Nanobody variants against a glyoxalase family protein

The target was a glyoxalase/bleomycin resistance/dioxygenase family protein from Pseudomonadota: MNLNTARVFVRDIAQARRFYAEAVGLAPHAQDLAHGWCVFNAGNCELVVEAVPADAPGDDQALVGRFTGLSFRVPDIHVAHQDLKARGVVFTAPPQRQFWGGTLATFRDPDGNEFQIVQRD

The starting nanobody, numbered sequentially along its chain, was: DVQLVESGGGLVQPGGSLRLSCAASGETRGFRVMGWFRQAPGKEREFIGAIDVILRFTYYADSEQGRFTISRDNSKNTLYLQMNSLRPEDTAVYYCAIRKLGSRGYGRPSDYGRWGQGTLVTVSS

Predicted complex (target, then binder):
């Protein structure tokens, strides 16, 4: 069994595509912006980005702006943090050492979805 | 503001075929999975099948026996149900629906958040 797909939910699919492709630097794989989705390569799995329109059911509305629990491994978190900030990525705090021996920083997409970058020892 | 309109229902003899259409208009974002259900009088809505355009996969109910085929024309925002070898027990109101983005399954009515008004199919000799 292999992790194949992570899903994230957004308000504006064109804005999100620009963020993940240009600011985060993920490679696009497939898209249909008219129907509100785009897919990125994220290593050995795909990040699927799906729009939730304003008139969607209430339980779909709650999918937007969540802590995703997803992290991107980076070889040098201080360099990655600087580079991502320079491209306009908003971080909640600078990279911080963790008790388990790694370093984390949390960033937000335009709709408040939260991801982390991680450097492991 | 999405509206789903089913069409193509009608009276057909046993052994016949019908092709149902579901035209989607208005808001097209959130259209990843669309499905077909039917409801015979006095029965619960029964899942027929669904198509997922990102996975490029069609899922049919376990009870489905290969007589029905689901397809989608993205350029026309239209979902189709081809029904062959129709039987009197296929008599029902047929509904198309859009699955909620957060649903965990494909086959329950509660997995779907937007519904058409239905088209009646009557199969009788």
């Amino acid at each position: 069994m292999n992790l194949n797909t992570a899903r994230v939910f957004v308000r504006d699919i064109a804005q999100a595509r620009r963020f993940y492709a240009e600011a985060v630097g993920l490679a696009p794989h497939a898209q249909d912006l008219a129907h509100g989705w785009c897919v990125f390569n994220a290593g050995n799995c795909e990040l699927v980005v799906e729009a939730v329109p304003a008139d969607a059911p209430g339980d779909d509305q709650a999918l937007v702006g969540r802590f995703t629990g997803l992290s991107f491994r980076v070889p040098d978190i201080h360099v990655a943090h600087q580079d991502l900030k320079a491209r306009g990525v908003v971080f909640t705090a600078p990279p911080q050492r963790q008790f388990w021996g790694g370093t984390l920083a949390t960033f937000r997409d335009p709709d408040g979805n939260e991801f982390q970058i991680v450097q492991r020892d | 503001d999405v509206q789903l309109v089913e069409s193509g229902g009608g009276l057909v003899q046993p052994g016949g075929s019908l092709r149902l259409s579901c035209a989607a208009s208005g808001e097209t974002r959130g259209f990843r999975v669309m499905g077909w259900f039917r409801q015979a009088p006095g029965k619960e809505r029964e899942f027929i099948g669904a198509i997922d355009v990102i996975l490029r996969f069609t899922y049919y109910a376990d009870s489905e026996q290969g007589r029905f085929t689901i397809s989608r024309d993205n350029s026309k925002n239209t979902l189709y149900l081809q029904m062959n070898s129709l039987r009197p027990e296929d008599t029902a109101v047929y509904y198309c629906a859009i699955r909620k983005l957060g649903s965990r399954g494909y086959g329950r009515p509660s997995d779907y958040g937007r519904w058409g008004q239905g088209t009646l199919v009557t199969v009788s000799s």

All structures and binding outcomes described here were computed predictions, not measurements.

The first design changed the binder's Arg29 to Ile, in CDR1, and it ranked higher than the start. Arginine had rested on the target's His35 and Gly36. Isoleucine kept Gly36 and reached Ala51 and Pro53, a nonpolar patch that probably suited it better, while the binder's framework gained hydrogen bonds to His35. This became the baseline.

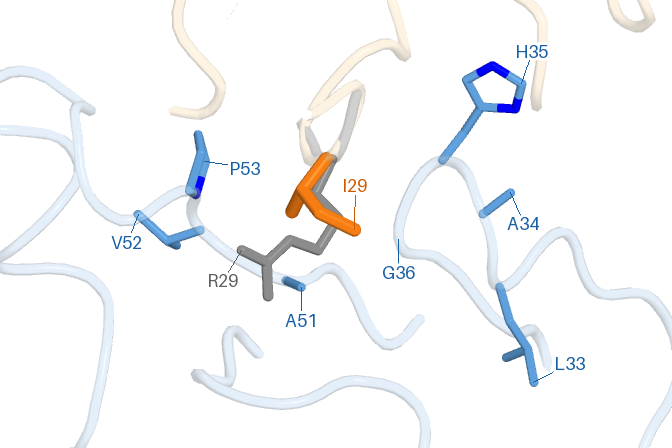
Arg29 to Ile near the target's His35, Gly36, Ala51 and Pro53, with the old side chain gray, the new one orange and target residues blue. Each close-up shows one of several predicted models, with close polar atoms joined by dashes; the text follows the consensus of the predictions, so the two can differ.

Next, Ile29 to Trp was paired with Arg114 to Asn in CDR3, and the pair was predicted to be strongly deleterious. No reliable complex emerged. The large indole may not have fitted where isoleucine sat, and asparagine could not replace the salt bridge to the target's Asp55, but either mutation could have been responsible.

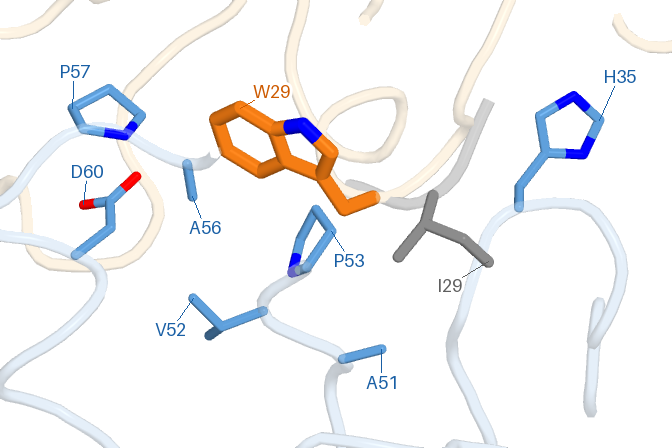
Ile29 to Trp, with the target's His35, Ala51 and Pro53.

Ile29 to Ser, together with Leu101 to Pro in CDR3, ranked far lower. Leu101 had lain against the target's Phe9 and Val52, its backbone hydrogen bonded to Arg7 and Asp60. Now the nanobody sat differently, with Ser29 bonding through its backbone to the target's His35 and Pro101 only grazing the surface. Proline lacks an amide hydrogen and restricts the backbone, which may have contributed.

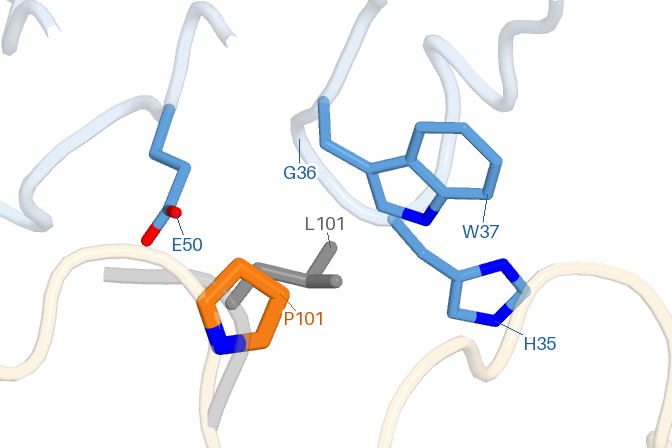
Leu101 to Pro, with the old binder laid onto the new pose near the target's His35, Trp37 and Glu50.

On its own, Leu101 to Ile was expected to hurt badly. The nanobody could not be placed with confidence, leaving no new contacts to inspect. Isoleucine is as hydrophobic as leucine but branches next to the main chain, so it may have disturbed the backbone bonds to the target's Arg7 and Asp60.

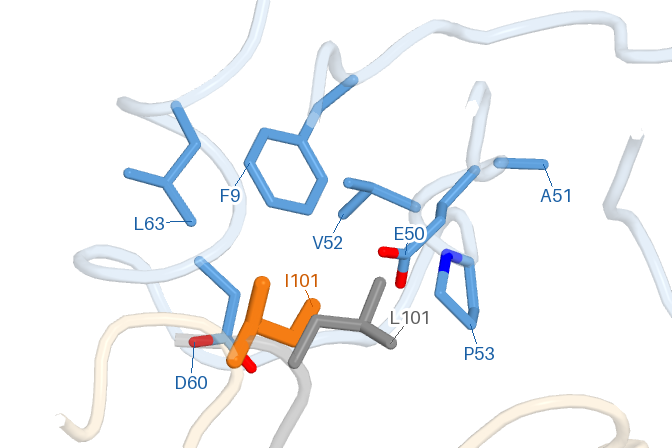
Leu101 to Ile among the target's Phe9, Val52 and Asp60.

A design combining Ile29 to Thr and Gly30 to Leu was inferior by the score. Thr29 stayed on the target's Gly36 and Pro53 but exchanged Ala51 for His35. Leu30 gave up glycine's backbone bond to His35 and leaned on Pro53 and Ala56. Farther away, the binder's Asn74 lost its hydrogen bonds and Leu101 left the target's Phe9, suggesting that the disturbance spread beyond CDR1.

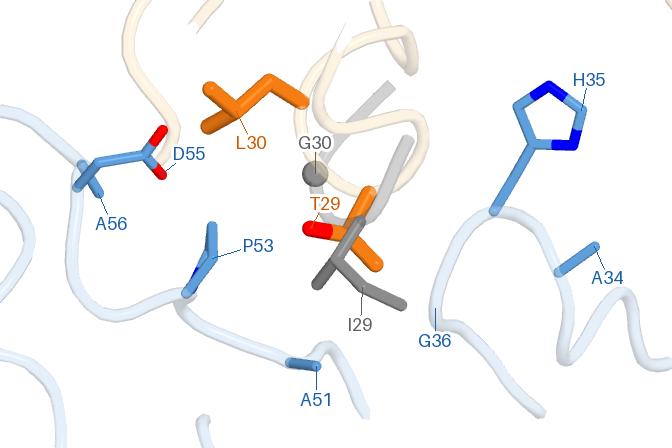
Ile29 to Thr and Gly30 to Leu beside the target's His35, Pro53 and Ala56.

At the same positions, Ile29 to Ala with Gly30 to Phe ranked far below the baseline. The prediction gave no dependable arrangement of the two proteins. Alanine offers little to the patch around the target's Pro53, and a ring replacing glycine may have crowded the loop, though these effects could not be separated.

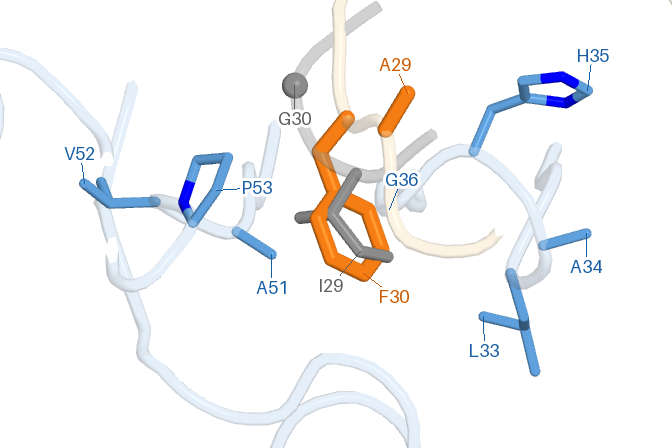
Ile29 to Ala and Gly30 to Phe, with the target's His35, Gly36 and Pro53.

In CDR3, Gly102 to Ser and Gly113 to Ala were together predicted to be beneficial. Ser102 kept glycine's backbone bond to the target's Asp60 and added hydrogen bonds and packing with Asp59 and Asp60. A small hydroxyl is a natural partner for carboxylates. Ala113 only brushed the target's Pro57, although its share was not tested separately. Both mutations entered the baseline.

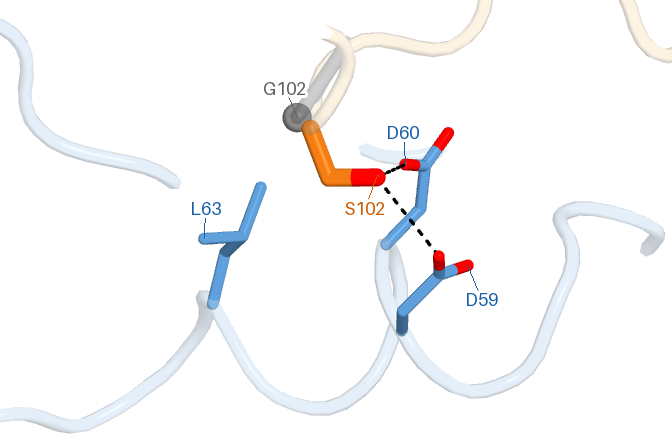
Gly102 to Ser beside the target's Asp59, Asp60 and Leu63.

Trimming Leu101 to Ala was predicted to be neutral, and leucine was retained. Alanine no longer packed against the target's Val52 and Asp60, but still touched Phe9 and made the backbone bonds to Arg7 and Asp60. Set beside the isoleucine result, this suggested that backbone placement mattered more here than hydrophobic bulk.

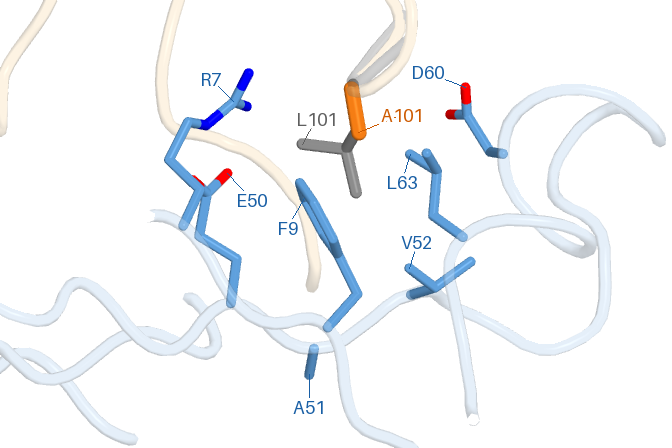
Leu101 to Ala among the target's Arg7, Phe9, Val52 and Asp60.

Gly30 to Lys with Leu101 to Asn was far inferior by the score. Lys30 lost the backbone bond to the target's His35 and took over Ala51 and Pro53 from the binder's Ile29. Asn101 kept its backbone bonds and added a hydrogen bond to the target's Glu50. The cost may have come from displacing Ile29, or from putting a polar amide against the target's Phe9.

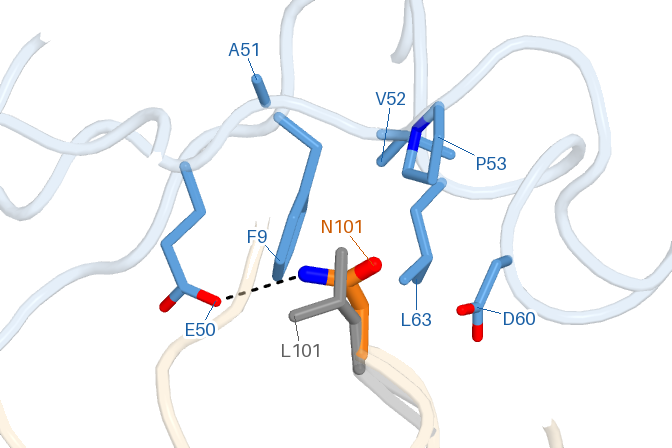
Leu101 to Asn, with the target's Phe9, Glu50 and Asp60.

Another design carried Phe31 to Tyr in CDR1 and Leu101 to Tyr, and it ranked lower. Either ring at position 31 only skimmed the target's His35. Tyr101 kept leucine's contacts, extended to the target's Glu50 and Ala51, and bonded to the Ala51 backbone, while the binder's Ser102 stopped packing against Asp60. With more gained than lost, the contacts did not readily explain the result.

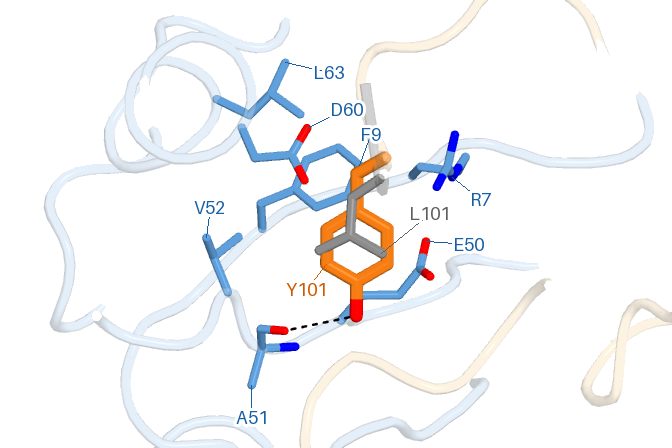
Leu101 to Tyr among the target's Phe9, Glu50, Ala51 and Val52.

Changing Thr28 to Leu in CDR1 was expected neither to help nor to hurt. Threonine had made glancing contact with the target's Ala34 and His35, and leucine settled against His35. That extra packing apparently offered little, and it was not carried forward.

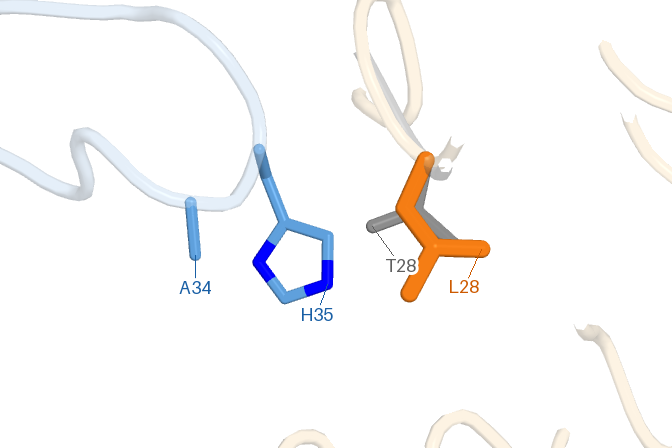
Thr28 to Leu beside the target's Ala34 and His35.

Ser102 to His was predicted to be deleterious. Histidine kept the backbone bond to the target's Asp60 and reached Leu63, but serine's side-chain bonds to both aspartates were gone. The salt bridge from the binder's Lys100 to the target's Asp59 also disappeared, so the larger residue seemed to unsettle the local polar network.

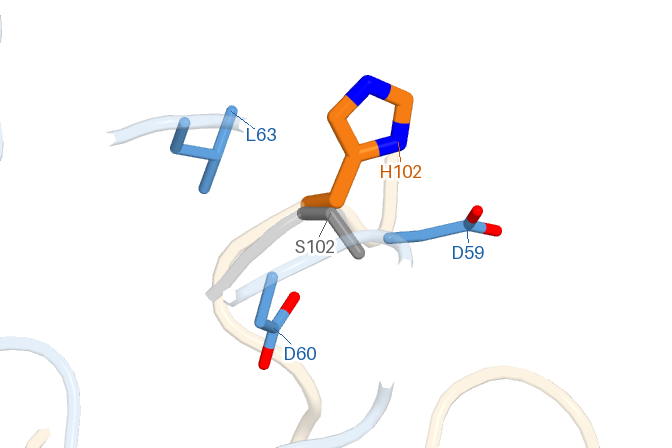
Ser102 to His, with the target's Asp59, Asp60 and Leu63.

Thr28 to Gln, combined with Val53 to Leu in CDR2, was expected to hurt. Gln28 lay against the target's His35, while Leu53 largely lost valine's packing on the target's Trp37. Since position 28 had tolerated leucine, the looser tryptophan contact was a plausible cause, though an unproven one.

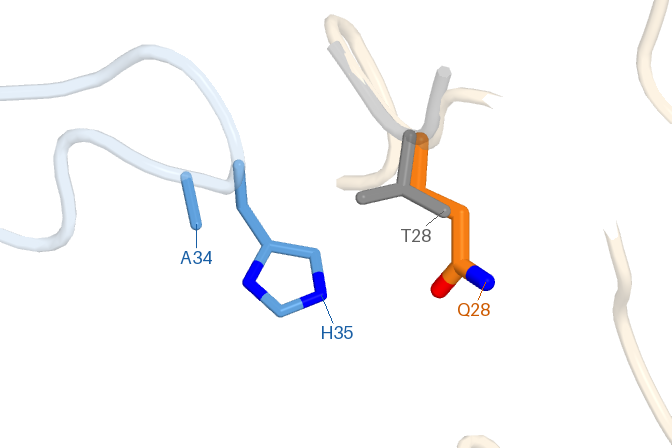
Thr28 to Gln near the target's Ala34 and His35.

With Ser102 to Arg, the design ranked lower. A positive charge might seem suited to the target's Asp59 and Asp60, but arginine formed no salt bridge with them. It stretched along Asp59 and Leu63 and approached the target's Arg66, a likely repulsion. Serine's side-chain bonds and the binder's Lys100 salt bridge were again lost.

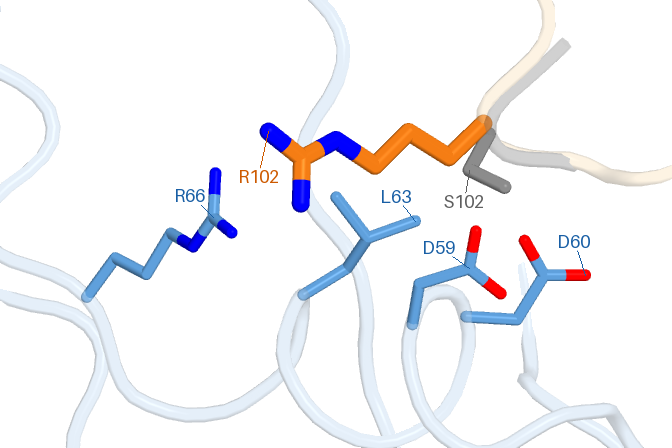
Ser102 to Arg, with the target's Asp59, Asp60, Leu63 and Arg66.

Ser102 to Leu was predicted to be strongly deleterious. Leucine held the backbone bond and touched the target's Asp59 and Leu63, but the same polar links vanished, including the binder's Lys100 salt bridge. A hydrocarbon side chain cannot hydrogen bond to the carboxylate it covers, which may explain the larger penalty.

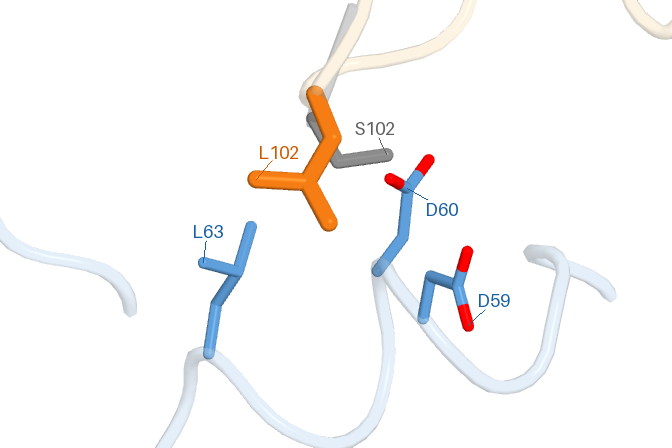
Ser102 to Leu beside the target's Asp59, Asp60 and Leu63.

Exchanging Lys100 to Arg in CDR3 left the ranking about level, and lysine stayed. Both residues rested on the target's Pro57 and paired with Asp59, so either positive group appeared to serve. Contacts in CDR1 shifted, including loss of the Gly30 backbone bond to the target's His35, without an evident net cost.

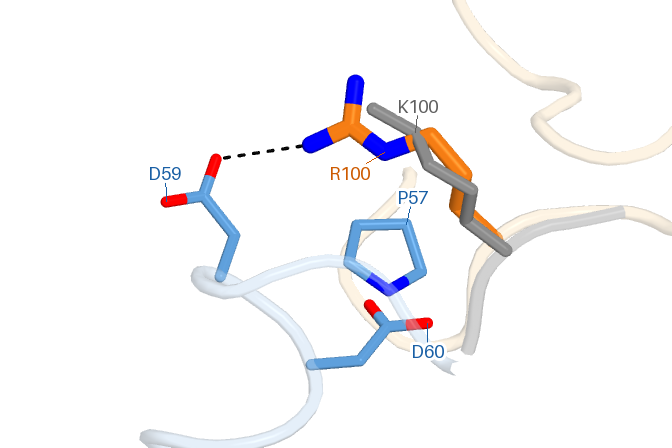
Lys100 to Arg near the target's Pro57, Asp59 and Asp60.

Ile54 to Met in CDR2, together with Leu101 to Tyr, ranked far lower. No trustworthy complex was predicted. Ile54 had covered the target's Trp37, Val48 and Glu50, and flexible methionine may have fitted that surface poorly. However, Tyr101 had already appeared in an inferior design, so methionine could not take the blame alone.

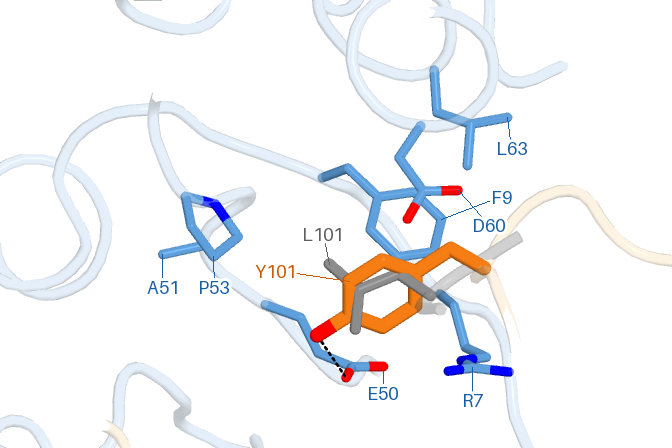
Leu101 to Tyr, with the target's Arg7, Phe9, Glu50 and Asp60.

Back in CDR1, Ile29 to Tyr with Phe31 to Leu was superior by the score. In the baseline, Ile29 touched the target's His35, Ala51 and Pro53. Tyr29 kept these and added Ile13 and Gly36, while Leu31 settled against His35, which phenylalanine had only grazed. Gly30 lost its backbone bond, but the binder's Val2 and Thr28 gained hydrogen bonds to the target's Asp55 and Ala34, respectively. Broader packing probably helped, and both mutations were kept, with neither tested alone.

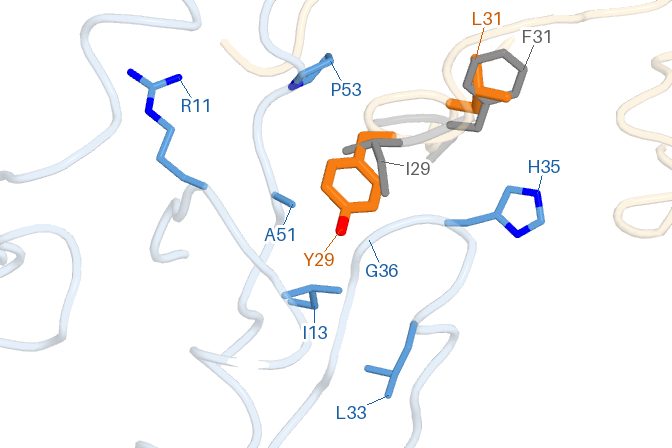
Ile29 to Tyr and Phe31 to Leu among the target's Ile13, His35, Gly36, Ala51 and Pro53.

The best design therefore carried Tyr29, Leu31, Ser102 and Ala113. It ranked far higher than the start and had a confidently predicted interface. Its sequence was: DVQLVESGGGLVQPGGSLRLSCAASGETYGLRVMGWFRQAPGKEREFIGAIDVILRFTYYADSEQGRFTISRDNSKNTLYLQMNSLRPEDTAVYYCAIRKLSSRGYGRPSDYARWGQGTLVTVSS

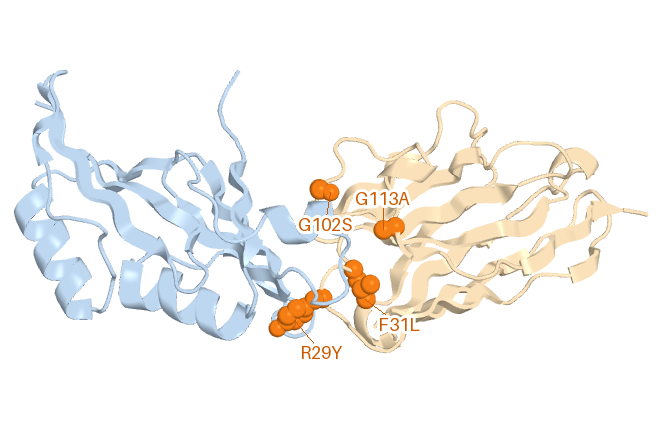
The whole final complex, with the target pale blue, the binder pale orange and side chains that differ from the start as orange spheres.

Taken together, the predictions favored a CDR1 that covered the target's His35, Ala51 and Pro53, using isoleucine at position 29 or, better, tyrosine accompanied by Leu31. In CDR3 they favored lysine or arginine at 100 for the target's Asp59, leucine or alanine at 101 with its backbone bonded to Arg7 and Asp60, and a small, hydrogen-bonding serine at 102. The best design also retained Val53 and Ile54 near the target's Trp37, and Arg114 paired with the target's Asp55, although none of these was varied alone.

The clearest things to avoid were isoleucine at 101 and bulky residues at 102, especially leucine. Replacing Gly30, or introducing tryptophan or a small residue at 29, or proline, asparagine or tyrosine at 101, also ranked lower, though always alongside another mutation. Extra contacts alone were not enough, and the higher-ranking designs added them while preserving the CDR3 bonds to the target's Arg7, Asp59 and Asp60.